The binder covers a mixed surface on its target, an N-acetyltransferase domain-containing protein from Hyphomicrobiales: a helical patch of charged and greasy side chains, several strands bearing histidines, and the loops around them.

The target's sequence is: MKARTATVGDLEDVFRDLSKRMSDEYVAAGKDPKIAYDNLMMNLKEGRAHALVQNDKTVAIIAWHEHSDAAVTLFAAREDFFNAATVRFCKRHIRQIQALAGNLPIHSTSWLRGPDVAKWFRVIGYVEREPVGGASLFELPPAASEKRIGQHEAGDEESNISAHRRTG

The starting minibinder, 65 residues long, is: MSKRLLRIYLEVEAQRIVDAVYVMLKTGKYPHHLREFVKRFEGFSLLELRNYFYDAAEKLFRALQ

Every structure and binding effect here is a computational prediction, with nothing measured by experiment. The binder meets the target through its first and third helices. Each round makes one or more swaps in the baseline, the best design so far.

Would D19Q strengthen the binder's predicted grip on the target? No, the modelled grip weakens greatly. D19, on the binder's first helix, forms a salt bridge with target K31, hydrogen-bonds to target N39 and rests against target I35. Glutamine is longer and neutral, so losing the charge pair may be why the variant has no reliable placement.

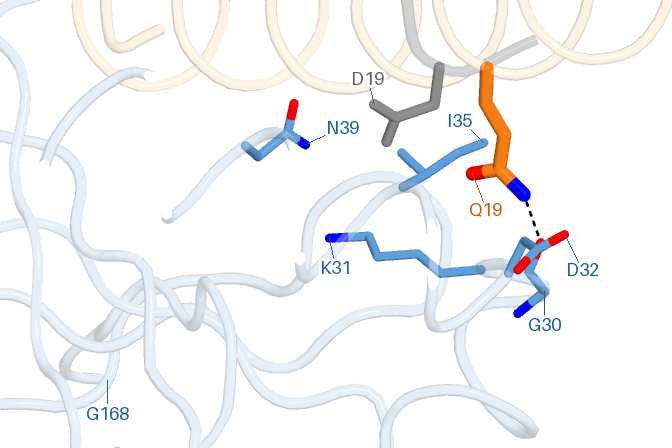
D19Q, with the old side chain gray, the new one orange, and target residues including K31, I35 and N39 blue. Dashes in these pictures mark polar contacts in a single prediction; only those that persist from model to model count as bonds in the text.

Does Y9K/D19Y/K26H make a better or a worse predicted binder? A far worse one, with no dependable modelled complex. These first-helix swaps remove the charges that pair with target K31 and D38, along with the ring lying against target V132 and G133. Any of those losses could contribute.

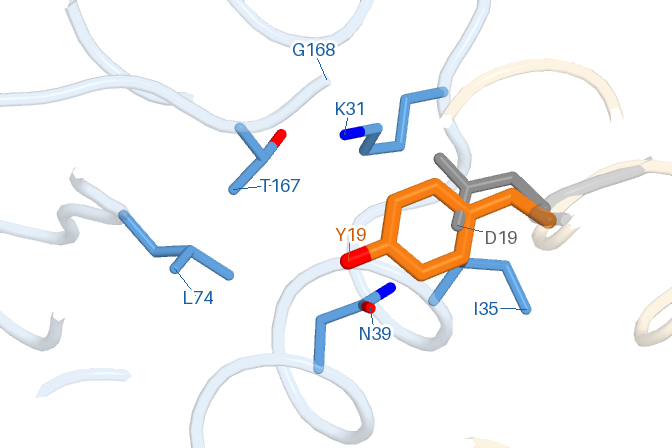
D19Y, overlaid on the earlier pose, near target K31, I35 and N39.

Would you expect Y22M to help the binder engage the target? No, it is predicted to hinder engagement severely, leaving the binder's position uncertain. On the first helix, Y22 leans on target I35 and D38 and hydrogen-bonds to the latter. Methionine is greasy too, but lacks the flat ring and hydroxyl that seem to suit this spot.

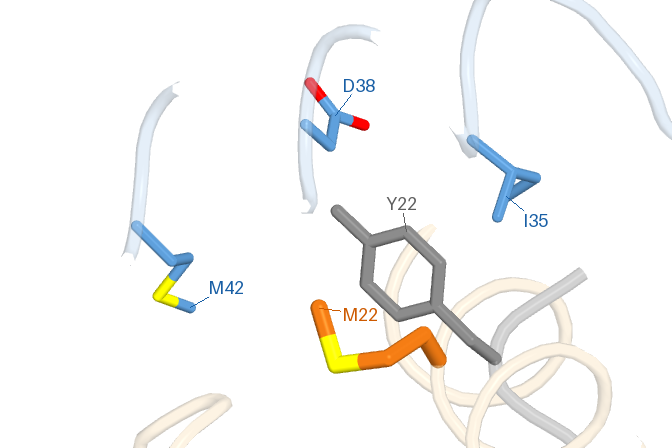
Y22M beside target I35, D38 and M42.

Does R4Y/R7D/E11Q gain or lose predicted affinity compared with the baseline? It is computed to lose a great deal, and no clear binding arrangement emerges. In the baseline's first helix, R4 pairs with target E139, R7 hydrogen-bonds to target S68, and E11 touches target H67. Removing both arginines and adding an acid plausibly suits this region poorly, since target D69 is also nearby.

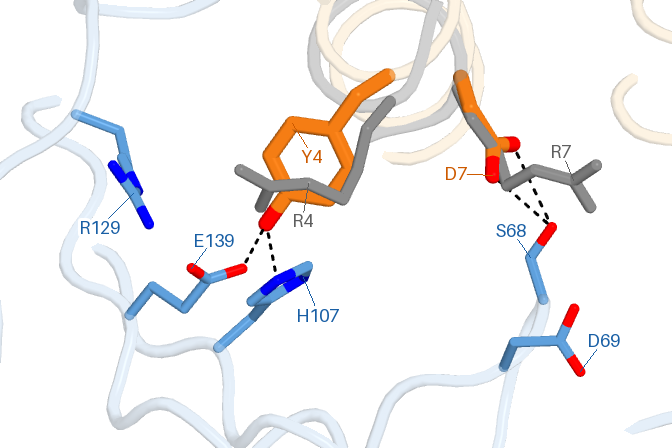
R4Y/R7D with target S68, D69, R129 and E139.

Is the L5Q variant predicted to bind more tightly than the baseline? Yes, tighter binding is expected, and it becomes the baseline. Both side chains lie against target loop residue E130, a charged neighbor that may prefer an amide to leucine. Further along the first helix, R7 gains a salt bridge to target D69, and E11 trades its contact with target H67 for a hydrogen bond to target H107.

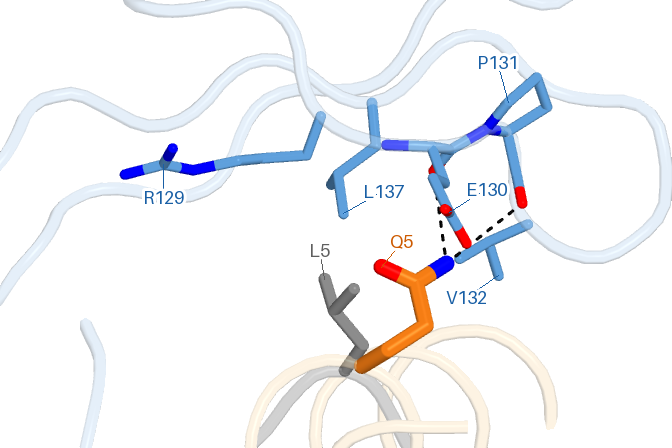
L5Q beside target R129, E130 and P131.

Would Y9F/E11V/L46S strengthen the modelled grip? No, the predicted grip is far weaker, with no trustworthy placement. Valine cannot keep binder E11's hydrogen bond to target H107, and serine offers much less surface than third-helix L46 lays against target D38, N39 and M42. Binder Y9, beside target V132, also loses its hydroxyl, and these effects cannot be separated.

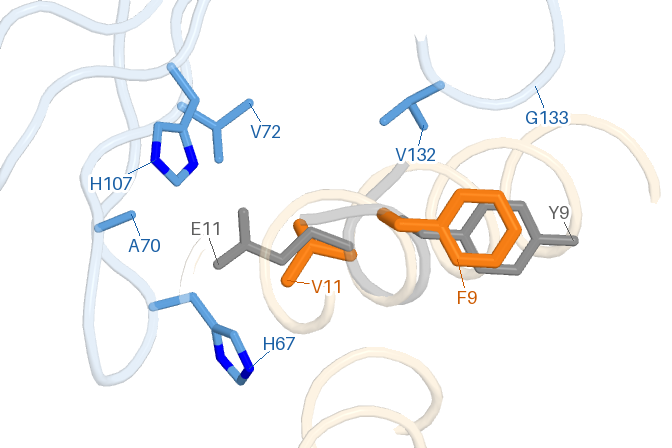
Y9F/E11V, overlaid on the earlier pose, near target H67, H107 and V132.

Does E58P turn this into a better or a worse predicted binder? A much worse one, whose computed position is unresolved. Binder E58 hydrogen-bonds to target S68. Proline cannot make that side-chain bond and may also distort the third helix.

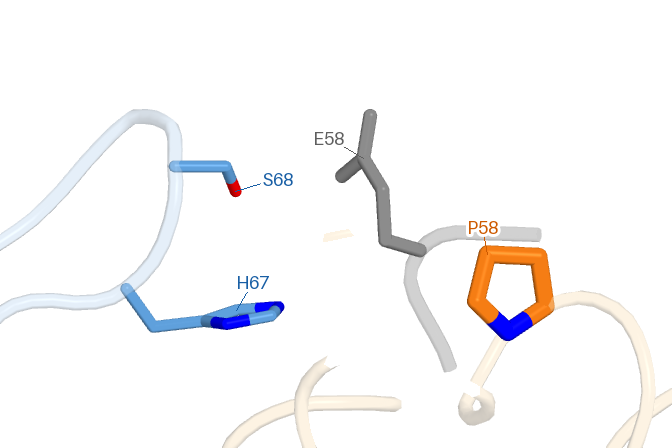
E58P, overlaid on the earlier pose, beside target H67 and S68.

Would you expect E13K/Y22E/E58K to help engagement? No, it should hinder it greatly, and the prediction settles on no clear complex. Binder E13 only grazes target G133, but Y22E puts an acid beside target D38, and E58K replaces the partner of target S68. Charge repulsion is plausible, though other swaps at binder positions 22 and 58 already fare badly alone.

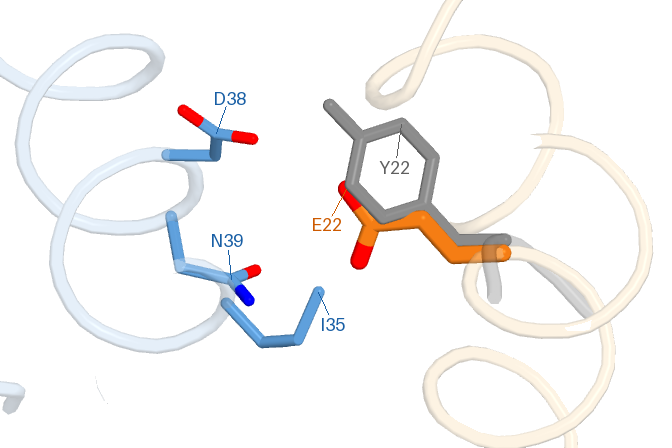
Y22E, overlaid on the earlier pose, near target I35, D38 and N39.

Does Q5R/Y9F/E13K gain or lose computed affinity? Predicted affinity falls sharply. The original first-helix residues line one target loop, meeting its E130, V132 and, faintly, G133. With no reliable structure for the variant, these contacts do not explain so large a drop.

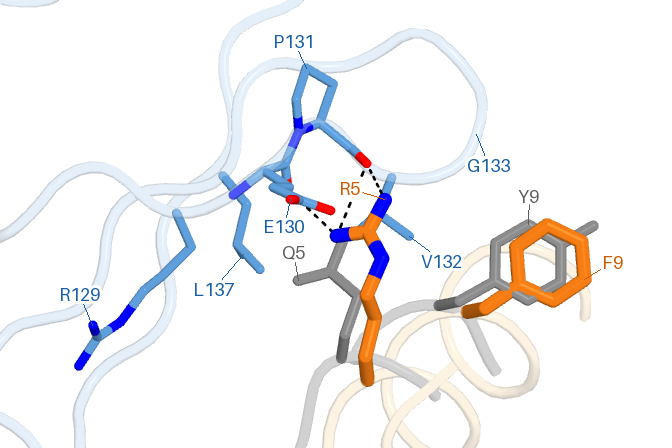
Q5R/Y9F along the target loop from R129 to G133.

Is E11R/V23L/H32R predicted to bind more tightly than the baseline? Yes, the modelled binding is tighter, and all three swaps are carried forward. Binder R11 keeps the hydrogen bond to target H107 while its longer side chain also reaches target H67 and V72. Binder L23 meets target I35 as valine does, and position 32, on the second helix, makes no lasting contact either way. Smaller shifts include binder R7 losing its hydrogen bond to target S68. Arginine's reach is an appealing explanation, but no round isolates it.

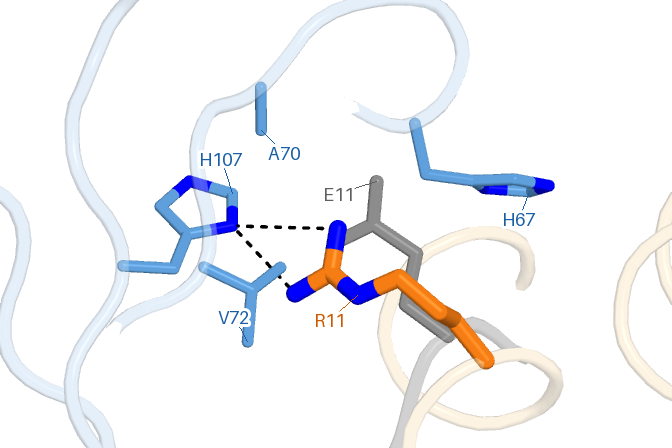
E11R among target H67, A70, V72 and H107.

Would H33K/L34D/F61W strengthen the predicted grip? Yes, computed binding strengthens, and this variant becomes the baseline. Binder positions 33 and 34 sit on the second helix and 61 on the third. None touches the target consistently before or after, so the contacts leave this gain unexplained.

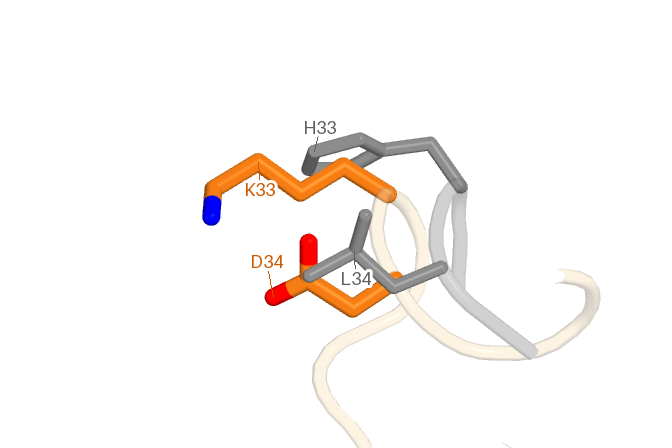
H33K/L34D on the binder, with no target residue close enough to draw.

Does Y54M make a better or a worse predicted binder? Neither; it stays comparable, and the baseline keeps tyrosine. Methionine preserves the third helix's contact with target H67 but gives up the hydrogen bond to target H65, suggesting that this bond is dispensable.

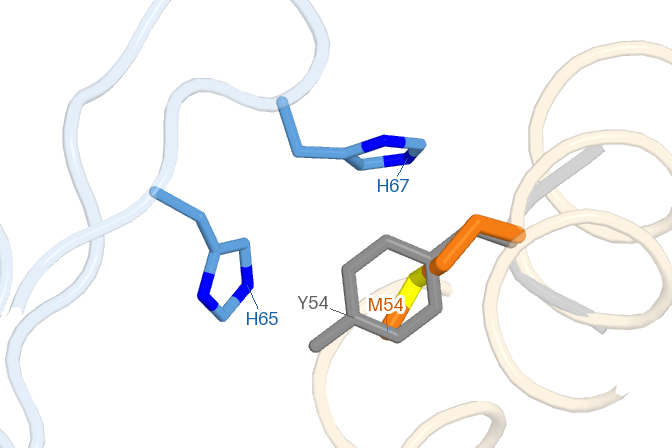
Y54M beside target H65 and H67.

Would you expect R16L/L46M/E58D to help the binder engage? No, it is predicted to hinder engagement. Binder L16 still meets target W111, M46 keeps leucine's partners, and D58 hydrogen-bonds to target H67 as well as S68. The cost may lie elsewhere: despite some added packing, binder R7 loses its salt bridge to target D69, and binder Q15 its hydrogen bond to target N39.

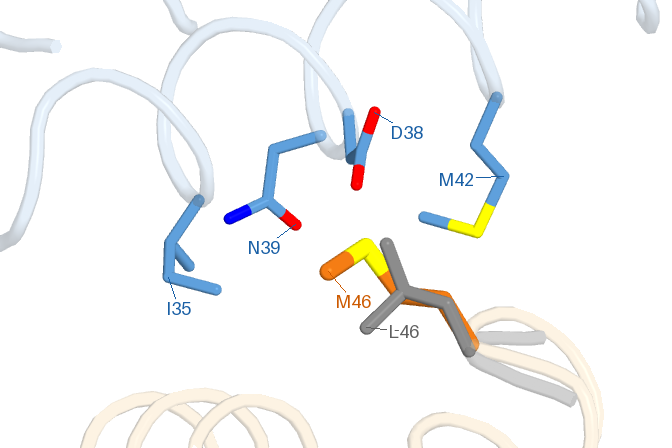
L46M near target I35, D38, N39 and M42.

Does Q5G/R16Q/L23Y gain or lose predicted affinity? The computed loss is large, and no convincing arrangement appears. In this baseline, binder Q5 hydrogen-bonds to the backbone of target E130 and P131. Glycine removes that side chain and may loosen the first helix, while the other swaps alter the surfaces facing target W111 and I35.

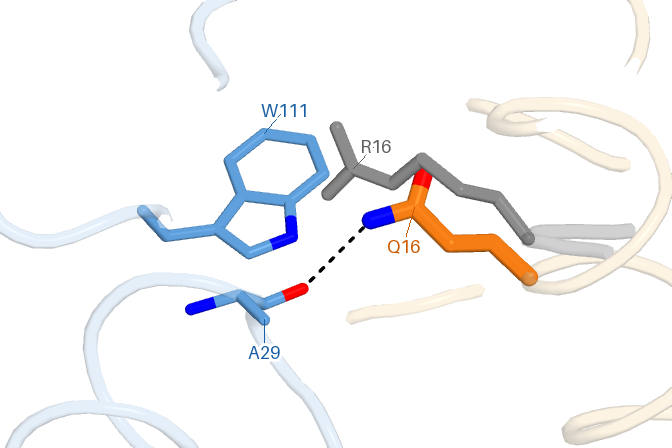
R16Q near target A29 and W111.

Is R16M/D19K/L46W expected to bind more tightly than the baseline? No, far less tightly by prediction, with its placement in doubt. D19K puts a positive charge where an acid pairs with target K31, inviting repulsion. Tryptophan may also crowd target D38, N39 and M42, and R16M changes the partner of target W111.

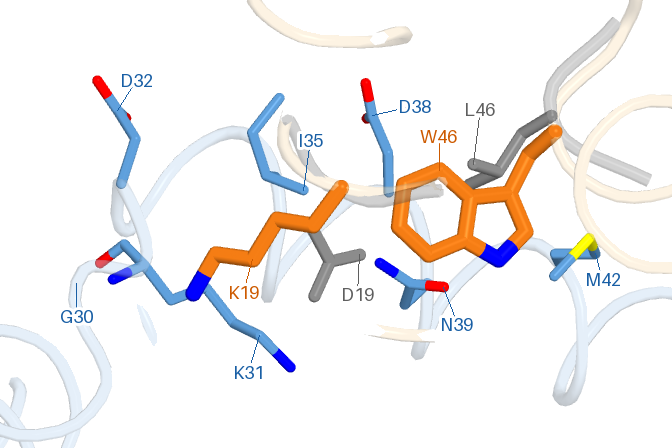
D19K/L46W, overlaid on the earlier pose, near target K31, D38, N39 and M42.

Would D19E strengthen the modelled grip? No, the predicted grip weakens. Glutamate keeps aspartate's contacts with target K31, I35 and N39, but binder Q15, one turn away, loses its hydrogen bond to target N39. The drop is milder than with D19Q, suggesting that charge matters most and length matters too.

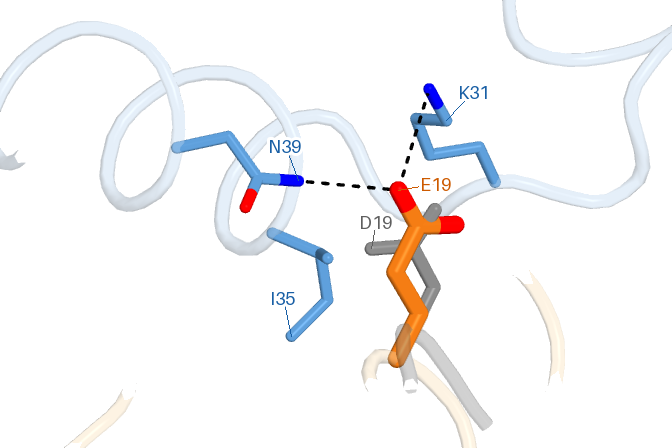
D19E beside target K31, I35 and N39.

Does K26L make a better or a worse predicted binder? Neither; it is comparable, and the baseline keeps lysine. The first helix exchanges a salt bridge to target D38 for contact with target K34, while binder Y9 gains contact with target V132. These changes may roughly cancel.

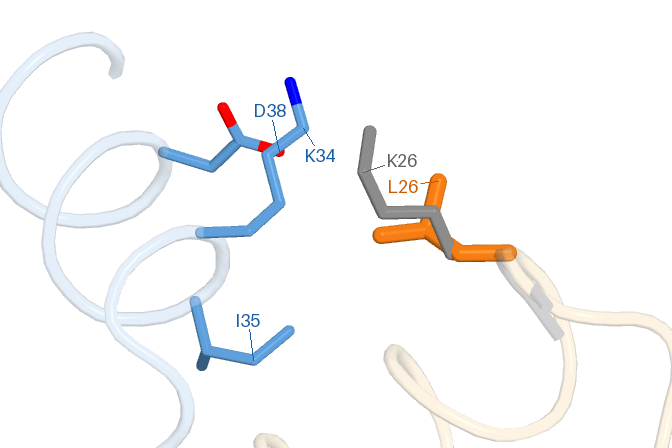
K26L beside target K34, I35 and D38.

The best design overall carries L5Q/E11R/V23L/H32R/H33K/L34D/F61W. It is predicted to bind far better than the starting design, with a confidently modelled interface.

Its sequence is: MSKRQLRIYLRVEAQRIVDAVYLMLKTGKYPRKDREFVKRFEGFSLLELRNYFYDAAEKLWRALQ

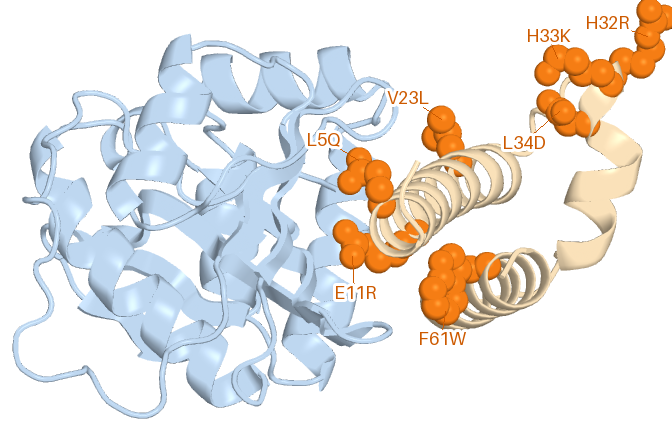
The whole final complex, with the target pale blue, the binder pale orange, and side chains that differ from the start as orange spheres.

Against this target, the predictions favor a first helix with a short acid at position 19, facing target K31 and N39, and a tyrosine at 22, facing target I35 and D38. They prefer glutamine to leaucine at binder position 5, beside target E130. Arginine at 11 and leucine at 23 are favored as part of a group, as are the swaps away from the interface. Grouped results likewise support, less firmly, keeping binder R4 and R7 opposite target E139 and D69, and binder R16 against target W111.

On the third helix, the favored design holds leucine at 46 against target M42 and glutamate at 58 by target S68. Binder I8, V12, L47 and R50 also supply modelled packing but are untested, while positions 26 and 54 tolerate leucine and methionine respectively. The predictions argue against neutralizing, reversing or lengthening the acid at binder position 19, giving up the tyrosine at 22, or placing proline at 58.